The target is a lipoyl-binding domain-containing protein from Paenibacillus: MFIKYEVISPFRGMVESVLSQESSYVYEGESLFVIRTAERLVHISAEYNGVVTGLHVQPGDEIMPGMILAHMGESMHTILMGSD

The starting antibody Fv, with heavy (H:) and light (L:) chains each numbered sequentially: VH: QVQLVQSGAEVQKPGASVKVSCKASGYTFTSYVINWVRQATGQGLEWMGWMYPKYGYAGYAQKFQGRVTLTRNTSISTAYMELTSLRSEDTAVYYCATYDPSNPDSPYTLVYWGQGTLVTVSS VL: DIQLTQSPSSLSASVGDSVTITCRASQGINKYLAWYQQRPGKVPEVLIYAASNLLSGVPSRFSGSGSGTDFTLTISSLQPEDVATYYCQKSSFGPPTFGQGTRLEIK

In silico complex, binder last:
């Protein structure tokens, strides 16, 4: 399993929740983080099916634009199943 | 090979601005966050901010918020750091630096450094 | 923000000595701590990443340990070329802050 992309925050705020675990499989569109911004709660979601290979924030952490929140990898399970 | 090449030394007066460039080669410039770190003579390393070139998202250390602007030109793989309202305490070597995201155990370890740009602020 | 405090601020040791530099984080940072060497007039260079992993090409006399809030860098059998300032750095996903540095000299 190897890194395919980084999950980068576009927002300043605070991590309200981390909705996934390292080594867990996630689907495209699945929410990975809930972020409290100055205005509202926003979700940061997976752009592709795959495995979370690294989680780098926890609830209560302050975040800013450009911050890496997670690393995602291609799952061999996903490749073999031909997910669509 | 990853290489970060910075613009040359600058001498500025108090109240002026400076813009330092950092040209990247040997990797996909848009894929990695680039950091700016400065070091006054005889002092420690001070993180100033970072910028994600793909979308231009920038984050700044609180100390520099409002005086520093981090930008890029992706067509020439170049990052920029502009510092305004210069003071004598801004005299420092300014570095660009980046990490190796293919090493997930070290997501912000700054493996690749530019050669540094001396900015001298004097009247 | 998470602050890093290094100890000692400076030290003198003899060639062949074993020296230890510590770094304490104000909050837990798991294993996400890097050690840098900066020789006089040079750019900083990574020695250790993720608390204990030597970067390729770094001499084996350097070692790192720790997790959570307490970390150490050890230089066994000190060599003349080890004269430098050493920095710890939080390498977790937040501002990459540095310790204040530890200046090592050979006496």
């Amino acid at each position: 399993m190897f890194i395919k992309y980084e999950v980068i925050s576009p927002f300043r705020g605070m991590v309200e929740s981390v909705l996934s675990q390292e080594s867990s499989y996630v689907y495209e569109g699945e929410s990975l983080f809930v972020i409290r911004t100055a205005e509202r709660l926003v979700h940061i979601s997976a752009e592709y099916n795959g495995v979370v290979t690294g989680l780098h924030v926890q609830p209560g952490d302050e975040i800013m634009p450009g911050m890496i929140l997670a690393h995602m990898g291609e799952s061999m399970h996903t490749i073999l199943m031909g997910s669509d | 090979q990853v290489q970060l090449v910075q613009s040359g030394a600058e001498v500025q007066k108090p109240g002026a601005s400076v813009k330092v460039s950092c040209k990247a080669s040997g990797y996909t410039f848009t894929s990695y966050v680039i950091n700016w770190v400065r070091q006054a003579t005889g002092q420690g390393l001070e993180w100033m901010g970072w910028m994600y070139p793909k979308y231009g998202y920038a984050g700044y250390a609180q100390k520099f918020q409002g005086r520093v602007t981090l930008t890029r030109n992706t067509s020439i793989s170049t990052a920029y750091m502009e510092l305004t309202s210069l003071r004598s305490e801004d005299t420092a070597v300014y570095y660009c630096a980046t990490y190796d995201p293919s090493n997930p155990d070290s997501p912000y370890t700054l493996v690749y450094w530019g050669q540094g740009t001396l900015v001298t602020v004097s009247s | 923000d998470i602050q890093l405090t290094q100890s000692p601020s400076s030290l003198s040791a003899s060639v062949g000595d074993s020296v230890t530099i510590t770094c304490r984080a104000s909050q837990g940072i798991n294993k996400y701590l890097a050690w840098y060497q900066q020789r006089p007039g040079k750019v900083p260079e990574v020695l250790i990443y993720a608390a204990s992993n030597l970067l390729s090409g770094v001499p084996s006399r350097f070692s790192g340990s720790g997790s959570g809030t307490d970390f150490t860098l050890t230089i066994s059998s000190l060599q003349p070329e080890d004269v430098a300032t050493y920095y710890c750095q939080k390498s977790s996903f937040g501002p990459p802050t540095f310790g204040q540095g530890t200046r090592l000299e050979i006496k």

Every structure and binding outcome here was computed rather than measured.

The first variant combined H:Y57I, H:A58T and H:P104E. H:Tyr57 had rested against the target's Ser9, Pro10 and Pro65, while H:Ala58 grazed Pro65 and H:Pro104 grazed His56. Together the replacements seemed to help predicted binding, and the variant became the running best. H:Ile57 kept both prolines, H:Thr58 stayed peripheral, and H:Glu104 hydrogen-bonded to target Thr53 while lying against His71. Pairing a carboxylate with a hydroxyl may have helped, though no replacement was tested alone.

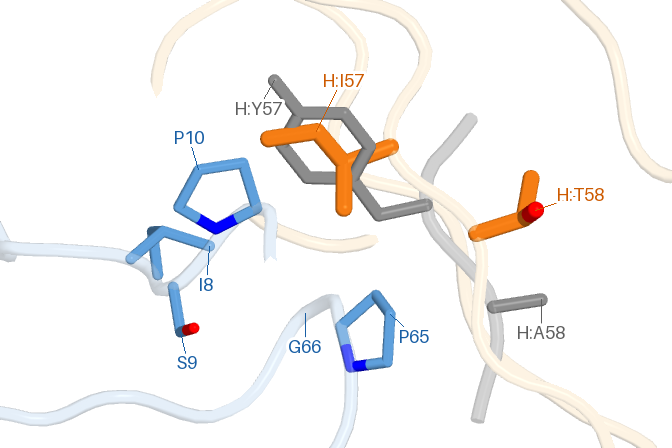
H:Y57I and H:A58T near target Ser9, Pro10 and Pro65, with old side chains gray, new ones orange and target residues blue. Dashes in these pictures mark polar contacts in a single prediction; the discussion ignores those that don't recur across predictions.

Next came H:T58K and L:N30R. H:Thr58 had only brushed target Pro65, and L:Asn30 had no stable contact. The pair boosted predicted affinity and was carried forward. H:Lys58 remained marginal, but L:Arg30 formed a hydrogen bond with target Gln58 and a salt bridge with Asp61. Its length and positive charge offer the likelier explanation for the gain, which came despite L:Phe93 losing hydrophobic contacts.

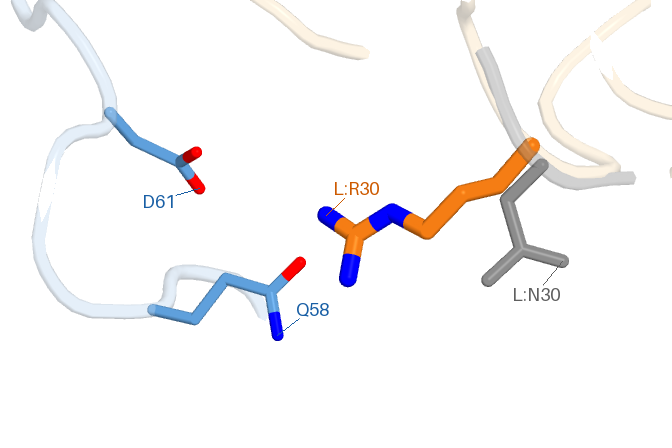
L:N30R beside target Gln58 and Asp61, with the old binder laid onto the new pose.

H:Y55D, H:K58L and H:G59Y removed a hydrogen bond donor to target Glu47 and changed two residues that skimmed Pro65. Calculations indicated that the set strongly disfavored complex formation, and it was dropped. H:Asp55 found no partner, as might be expected of an acid near a glutamate. H:Tyr59 reached target Arg12 and Met64, but H:Trp50 lost Met64, suggesting crowding.

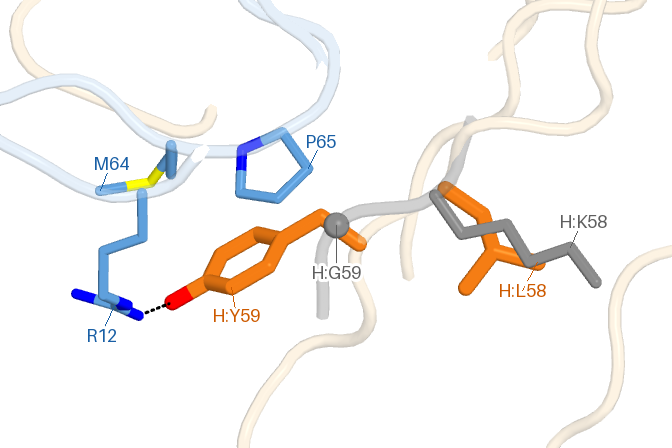
H:G59Y and H:K58L with target Arg12, Met64 and Pro65.

H:P107H replaced a proline nestled against the target's His56, Ile68 and His71. Predicted binding went down against the running best, so the proline stayed. H:His107 retained only His56, perhaps because a polar ring suited the greasy Ile68 poorly.

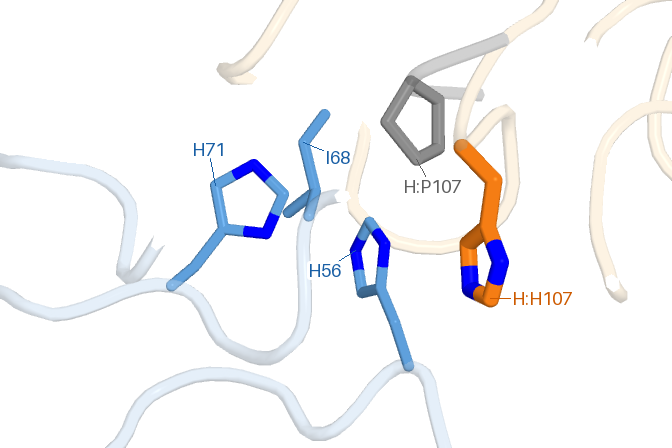
H:P107H with target His56, Ile68 and His71.

H:Y99P was paired with L:R30A. The tyrosine had hydrogen-bonded to target Glu6 and leaned on Ile68, while the arginine held Gln58 and Asp61. This seemed to hurt modelled binding badly and was not kept. Neither new residue made a lasting contact. H:Val33 and H:Tyr52 picked up hydrogen bonds to Glu6, apparently too little to offset the two missing side chains.

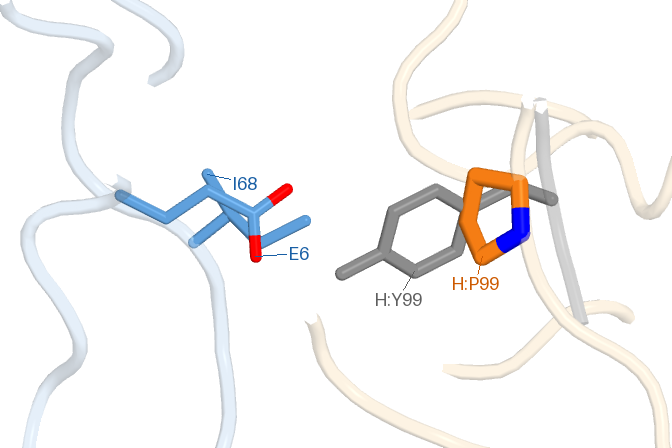
H:Y99P with target Glu6 and Ile68.

L:F93Y added a hydroxyl to a ring that lay against target Asp61. The replacement left predicted affinity about the same, and the running best stood. L:Tyr93 only skimmed Asp61 and the L:Arg30 salt bridge disappeared, while H:Tyr55 and H:Tyr108 gained contacts with target Glu47 and Ile68. These shifts may have cancelled out.

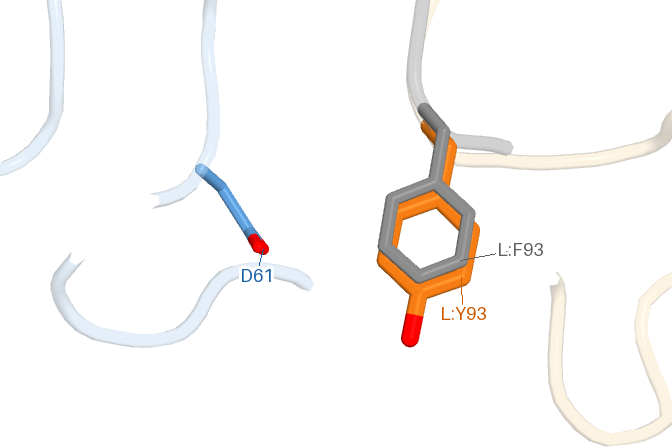
L:F93Y beside target Asp61.

The next variant carried H:Y55F, H:I57T and H:K58P. H:Tyr55 had bonded to target Glu47, H:Ile57 had covered Pro10 and Pro65, and H:Lys58 had brushed Pro65. In the calculations, complex formation was much less favorable, and the set was discarded. Without a hydroxyl, H:Phe55 lost Glu47, and the smaller H:Thr57 lost Pro10. Both losses probably mattered, and H:Pro58 may also have strained the loop.

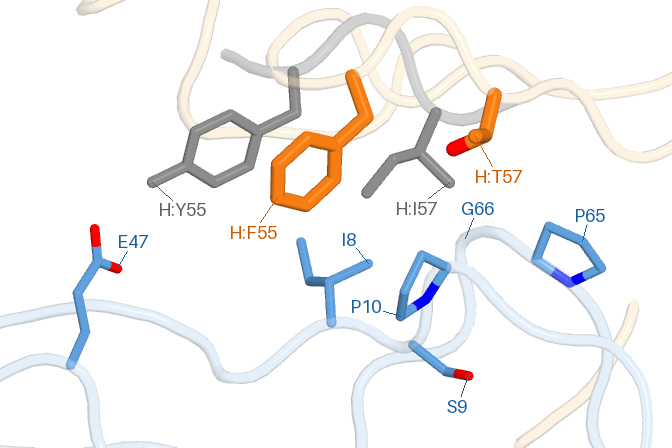
H:I57T and H:Y55F with target Pro10, Glu47 and Pro65.

H:P107L returned to the proline touching target His56, Ile68 and His71. Predicted binding rose, making this the new running best. H:Leu107 kept His56 and Ile68 but gave up His71. Nearby, H:Tyr108 settled against Ile68 and moved its hydrogen bond from that residue's backbone to Gly66's, while H:Trp50 gained packing with Pro65. A flexible hydrophobic side chain may have let the whole patch seat better.

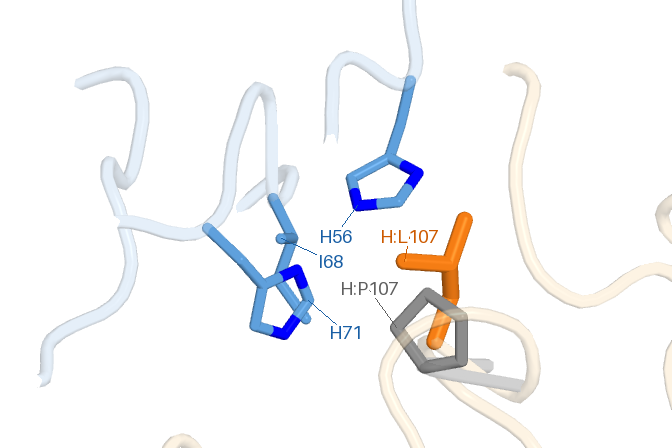
H:P107L with target His56, Ile68 and His71.

L:R30T, L:G94T and L:P95S all fell in the light chain. L:Arg30 had engaged target Gln58 and Asp61, L:Gly94 had grazed Met64 and Met67, and L:Pro95 had rested on Met64. The combination seemed very harmful to predicted binding and was set aside. The complex could not be modelled reliably, so new contacts were unknown. Losing the positive charge and reshaping the loop beside Met64 were both plausible causes.

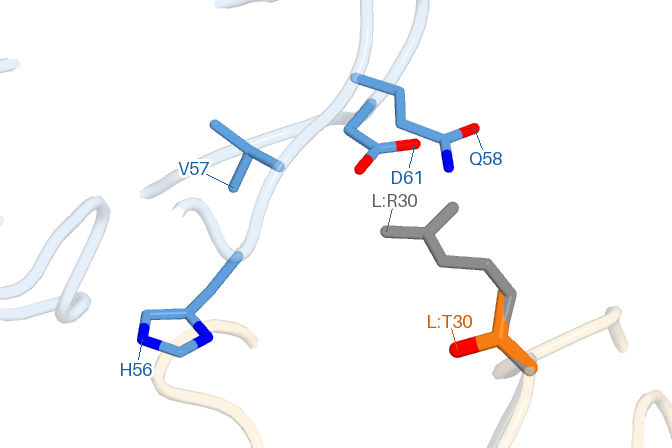
L:R30T near target Gln58 and Asp61, with the variant laid onto the earlier design's pose.

H:L107V shortened the side chain lying against target His56 and Ile68. It severely compromised predicted affinity, so leucine stayed. H:Val107 touched both residues and His71 too, so its own contacts did not explain the result. Elsewhere, H:Tyr99 lost target Glu6 and H:Trp50 lost its packing with Pro65, hinting that valine's branching near the backbone shifted the fit.

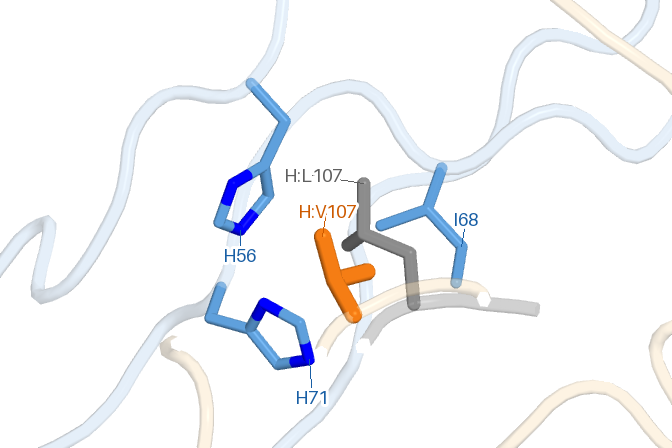
H:L107V with target His56, Ile68 and His71.

H:Y52D and H:G59S changed a ring lying on target Ile8 and a glycine at the edge of Met64 and Pro65. Our calculations weighed heavily against complex formation, and neither was retained. No trustworthy pose emerged. Aspartate would be a poor cover for Ile8 and might repel nearby Glu6, though the serine could also have contributed.

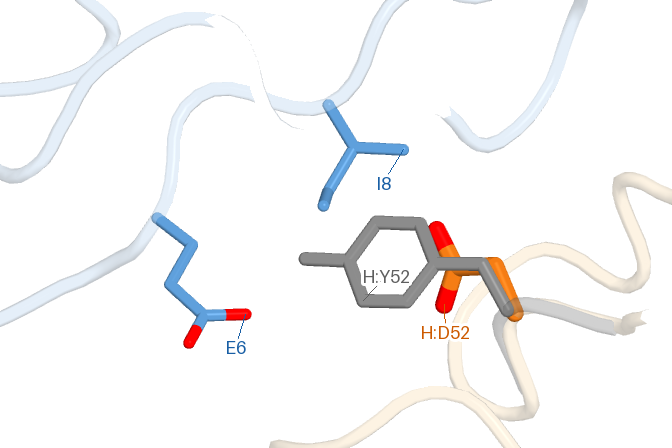
H:Y52D near target Glu6 and Ile8, with the variant laid onto the earlier design's pose.

H:Y108G removed the side chain that covered target Ile68 and bonded to the Gly66 backbone. Predicted binding fell far below the running best, which was kept. The glycine hardly reached Ile68, and H:Tyr99 lost its hydrogen bond to target Glu6. The ring probably both shielded a hydrophobic surface and steadied its neighbors.

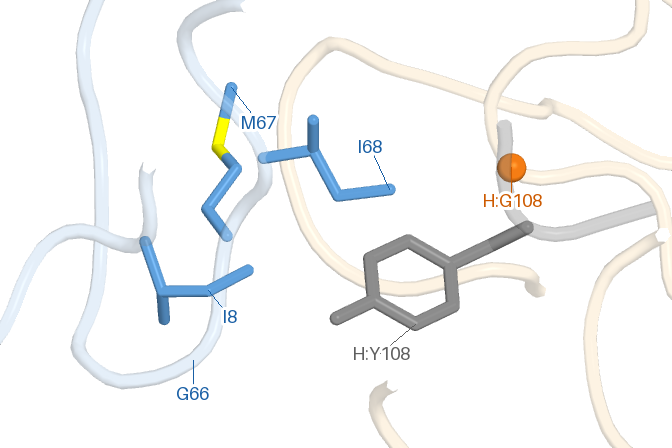
H:Y108G with target Gly66, Met67 and Ile68.

H:E104P restored the original proline, alongside H:S106A. The glutamate had engaged target Thr53 and His71, whereas the serine had no regular partner. The pair seemed to hurt computed binding greatly and was dropped. H:Pro104 merely brushed target His56, and H:Ala106 stayed out of contact. The missing Thr53 hydrogen bond was the obvious suspect, although the serine might have supported the loop.

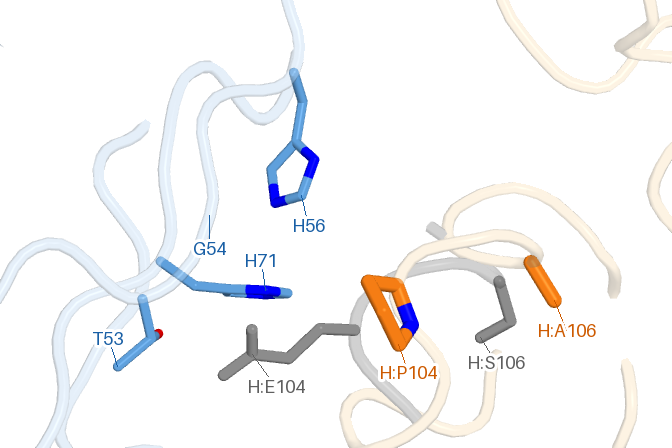
H:E104P and H:S106A with target Thr53, His56 and His71.

H:E104P then appeared with H:Y52F and L:S92N, at positions that had rested on target Ile8 and grazed Met67, respectively. Predicted affinity suffered heavily, leaving the running best unchanged. H:Phe52 still covered Ile8 and L:Asn92 stayed peripheral, while H:Pro104 touched His71 but could not bond to Thr53. A second decline sharing this replacement strengthened the case for glutamate without isolating it.

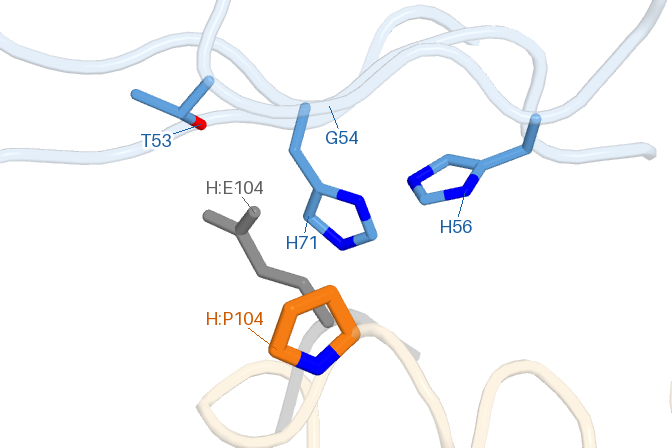
H:E104P with target Thr53, His56 and His71.

H:P101K, L:Y32L and L:G94I altered residues with only glancing contacts, respectively to target Glu6 and His71, Leu55 and His56, and Met64 and Met67. Calculations indicated that the set strongly disfavored binding, and it went no further. The pose was too uncertain to read. The old contacts explained little, but the proline and glycine may have maintained loop shapes.

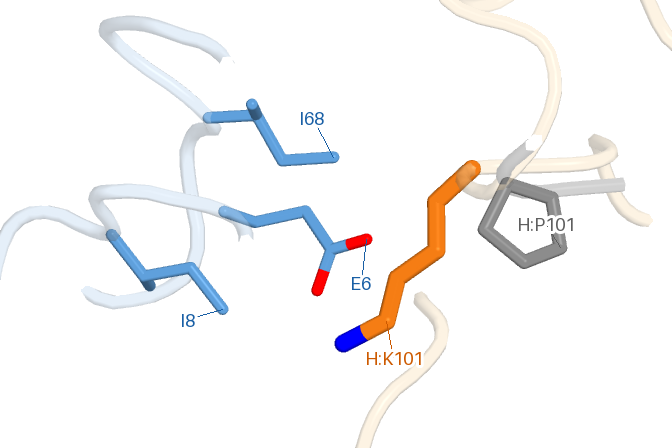
H:P101K near target Glu6, Ile8 and Ile68.

H:Y32R, H:Y55R and H:Y108F replaced tyrosines that had met target Glu6, Glu47, and Gly66 and Ile68, respectively. Predicted binding was sharply down, and the tyrosines stayed. With no dependable pose, the cause remained open. Placing arginines near acidic residues was evidently not enough, and phenylalanine lacked the hydroxyl for a side-chain hydrogen bond.

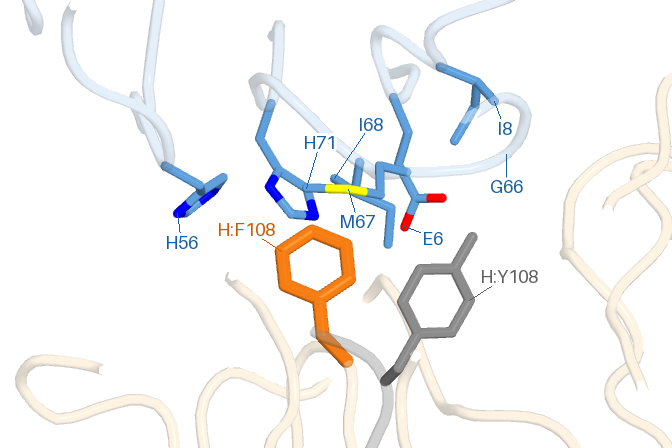
H:Y108F near target Gly66 and Ile68, with the variant laid onto the earlier design's pose.

H:S31N, H:K54N and H:G59T changed a serine brushing target Glu6, a lysine salt-bridged to Glu47, and the glycine beside Met64 and Pro65. They seemed to hurt predicted binding considerably and were not adopted. H:Asn31 stayed marginal and H:Asn54 lost Glu47. H:Thr59 gained contact with Met64 and a hydrogen bond to the Pro65 backbone, but H:Trp50 lost its packing with Pro65. The broken salt bridge and local crowding may both have contributed.

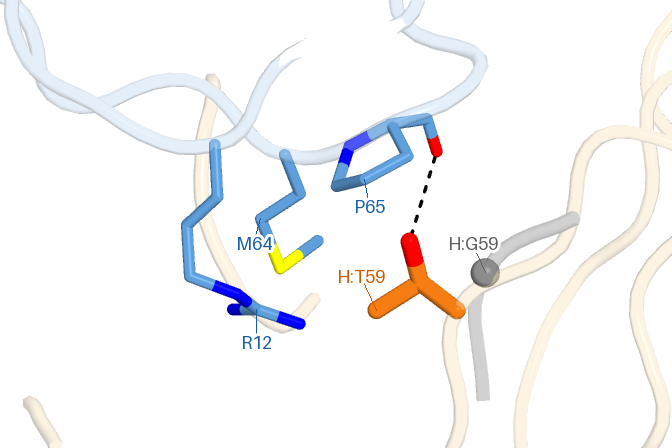
H:G59T with target Arg12, Met64 and Pro65.

The overall best was the H:P107L variant, which also carried H:Y57I, H:A58K, H:P104E and L:N30R. It had a confidently modelled interface and was predicted to bind far better than the starting design.

Its sequence: VH: QVQLVQSGAEVQKPGASVKVSCKASGYTFTSYVINWVRQATGQGLEWMGWMYPKYGIKGYAQKFQGRVTLTRNTSISTAYMELTSLRSEDTAVYYCATYDPSNEDSLYTLVYWGQGTLVTVSS VL: DIQLTQSPSSLSASVGDSVTITCRASQGIRKYLAWYQQRPGKVPEVLIYAASNLLSGVPSRFSGSGSGTDFTLTISSLQPEDVATYYCQKSSFGPPTFGQGTRLEIK

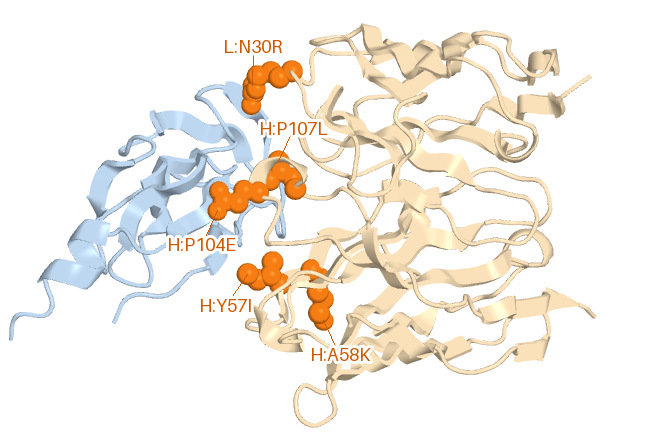
The whole final complex, with the target pale blue, the binder pale orange and side chains that differ from the start as orange spheres.

For this target, the predictions favor hydrophobic cover over Ile8, Pro10 and the stretch from Met64 to Ile68. That means aromatic rings at H:Trp50, H:Tyr52, H:Tyr99 and H:Tyr108, with aliphatic side chains at H:Ile57 and H:Leu107. Shape matters at H:107, where leucine outperformed proline, histidine and valine.

Around that center, they favor matched polar partners: H:Tyr99 for target Glu6, H:Lys54 and H:Tyr55 for Glu47, H:Glu104 for Thr53, and L:Arg30 for Gln58 and Asp61. Much of this evidence comes from combined replacements, so individual contributions are less certain.

The predictions argue against stripping the H:Tyr108 ring or trading those polar partners for side chains that cannot reach. They also suggest caution with acids near target Glu6 and Glu47, and with enlarging H:Gly59 or L:Gly94, since every variant that did so scored far worse, even when it made new contacts.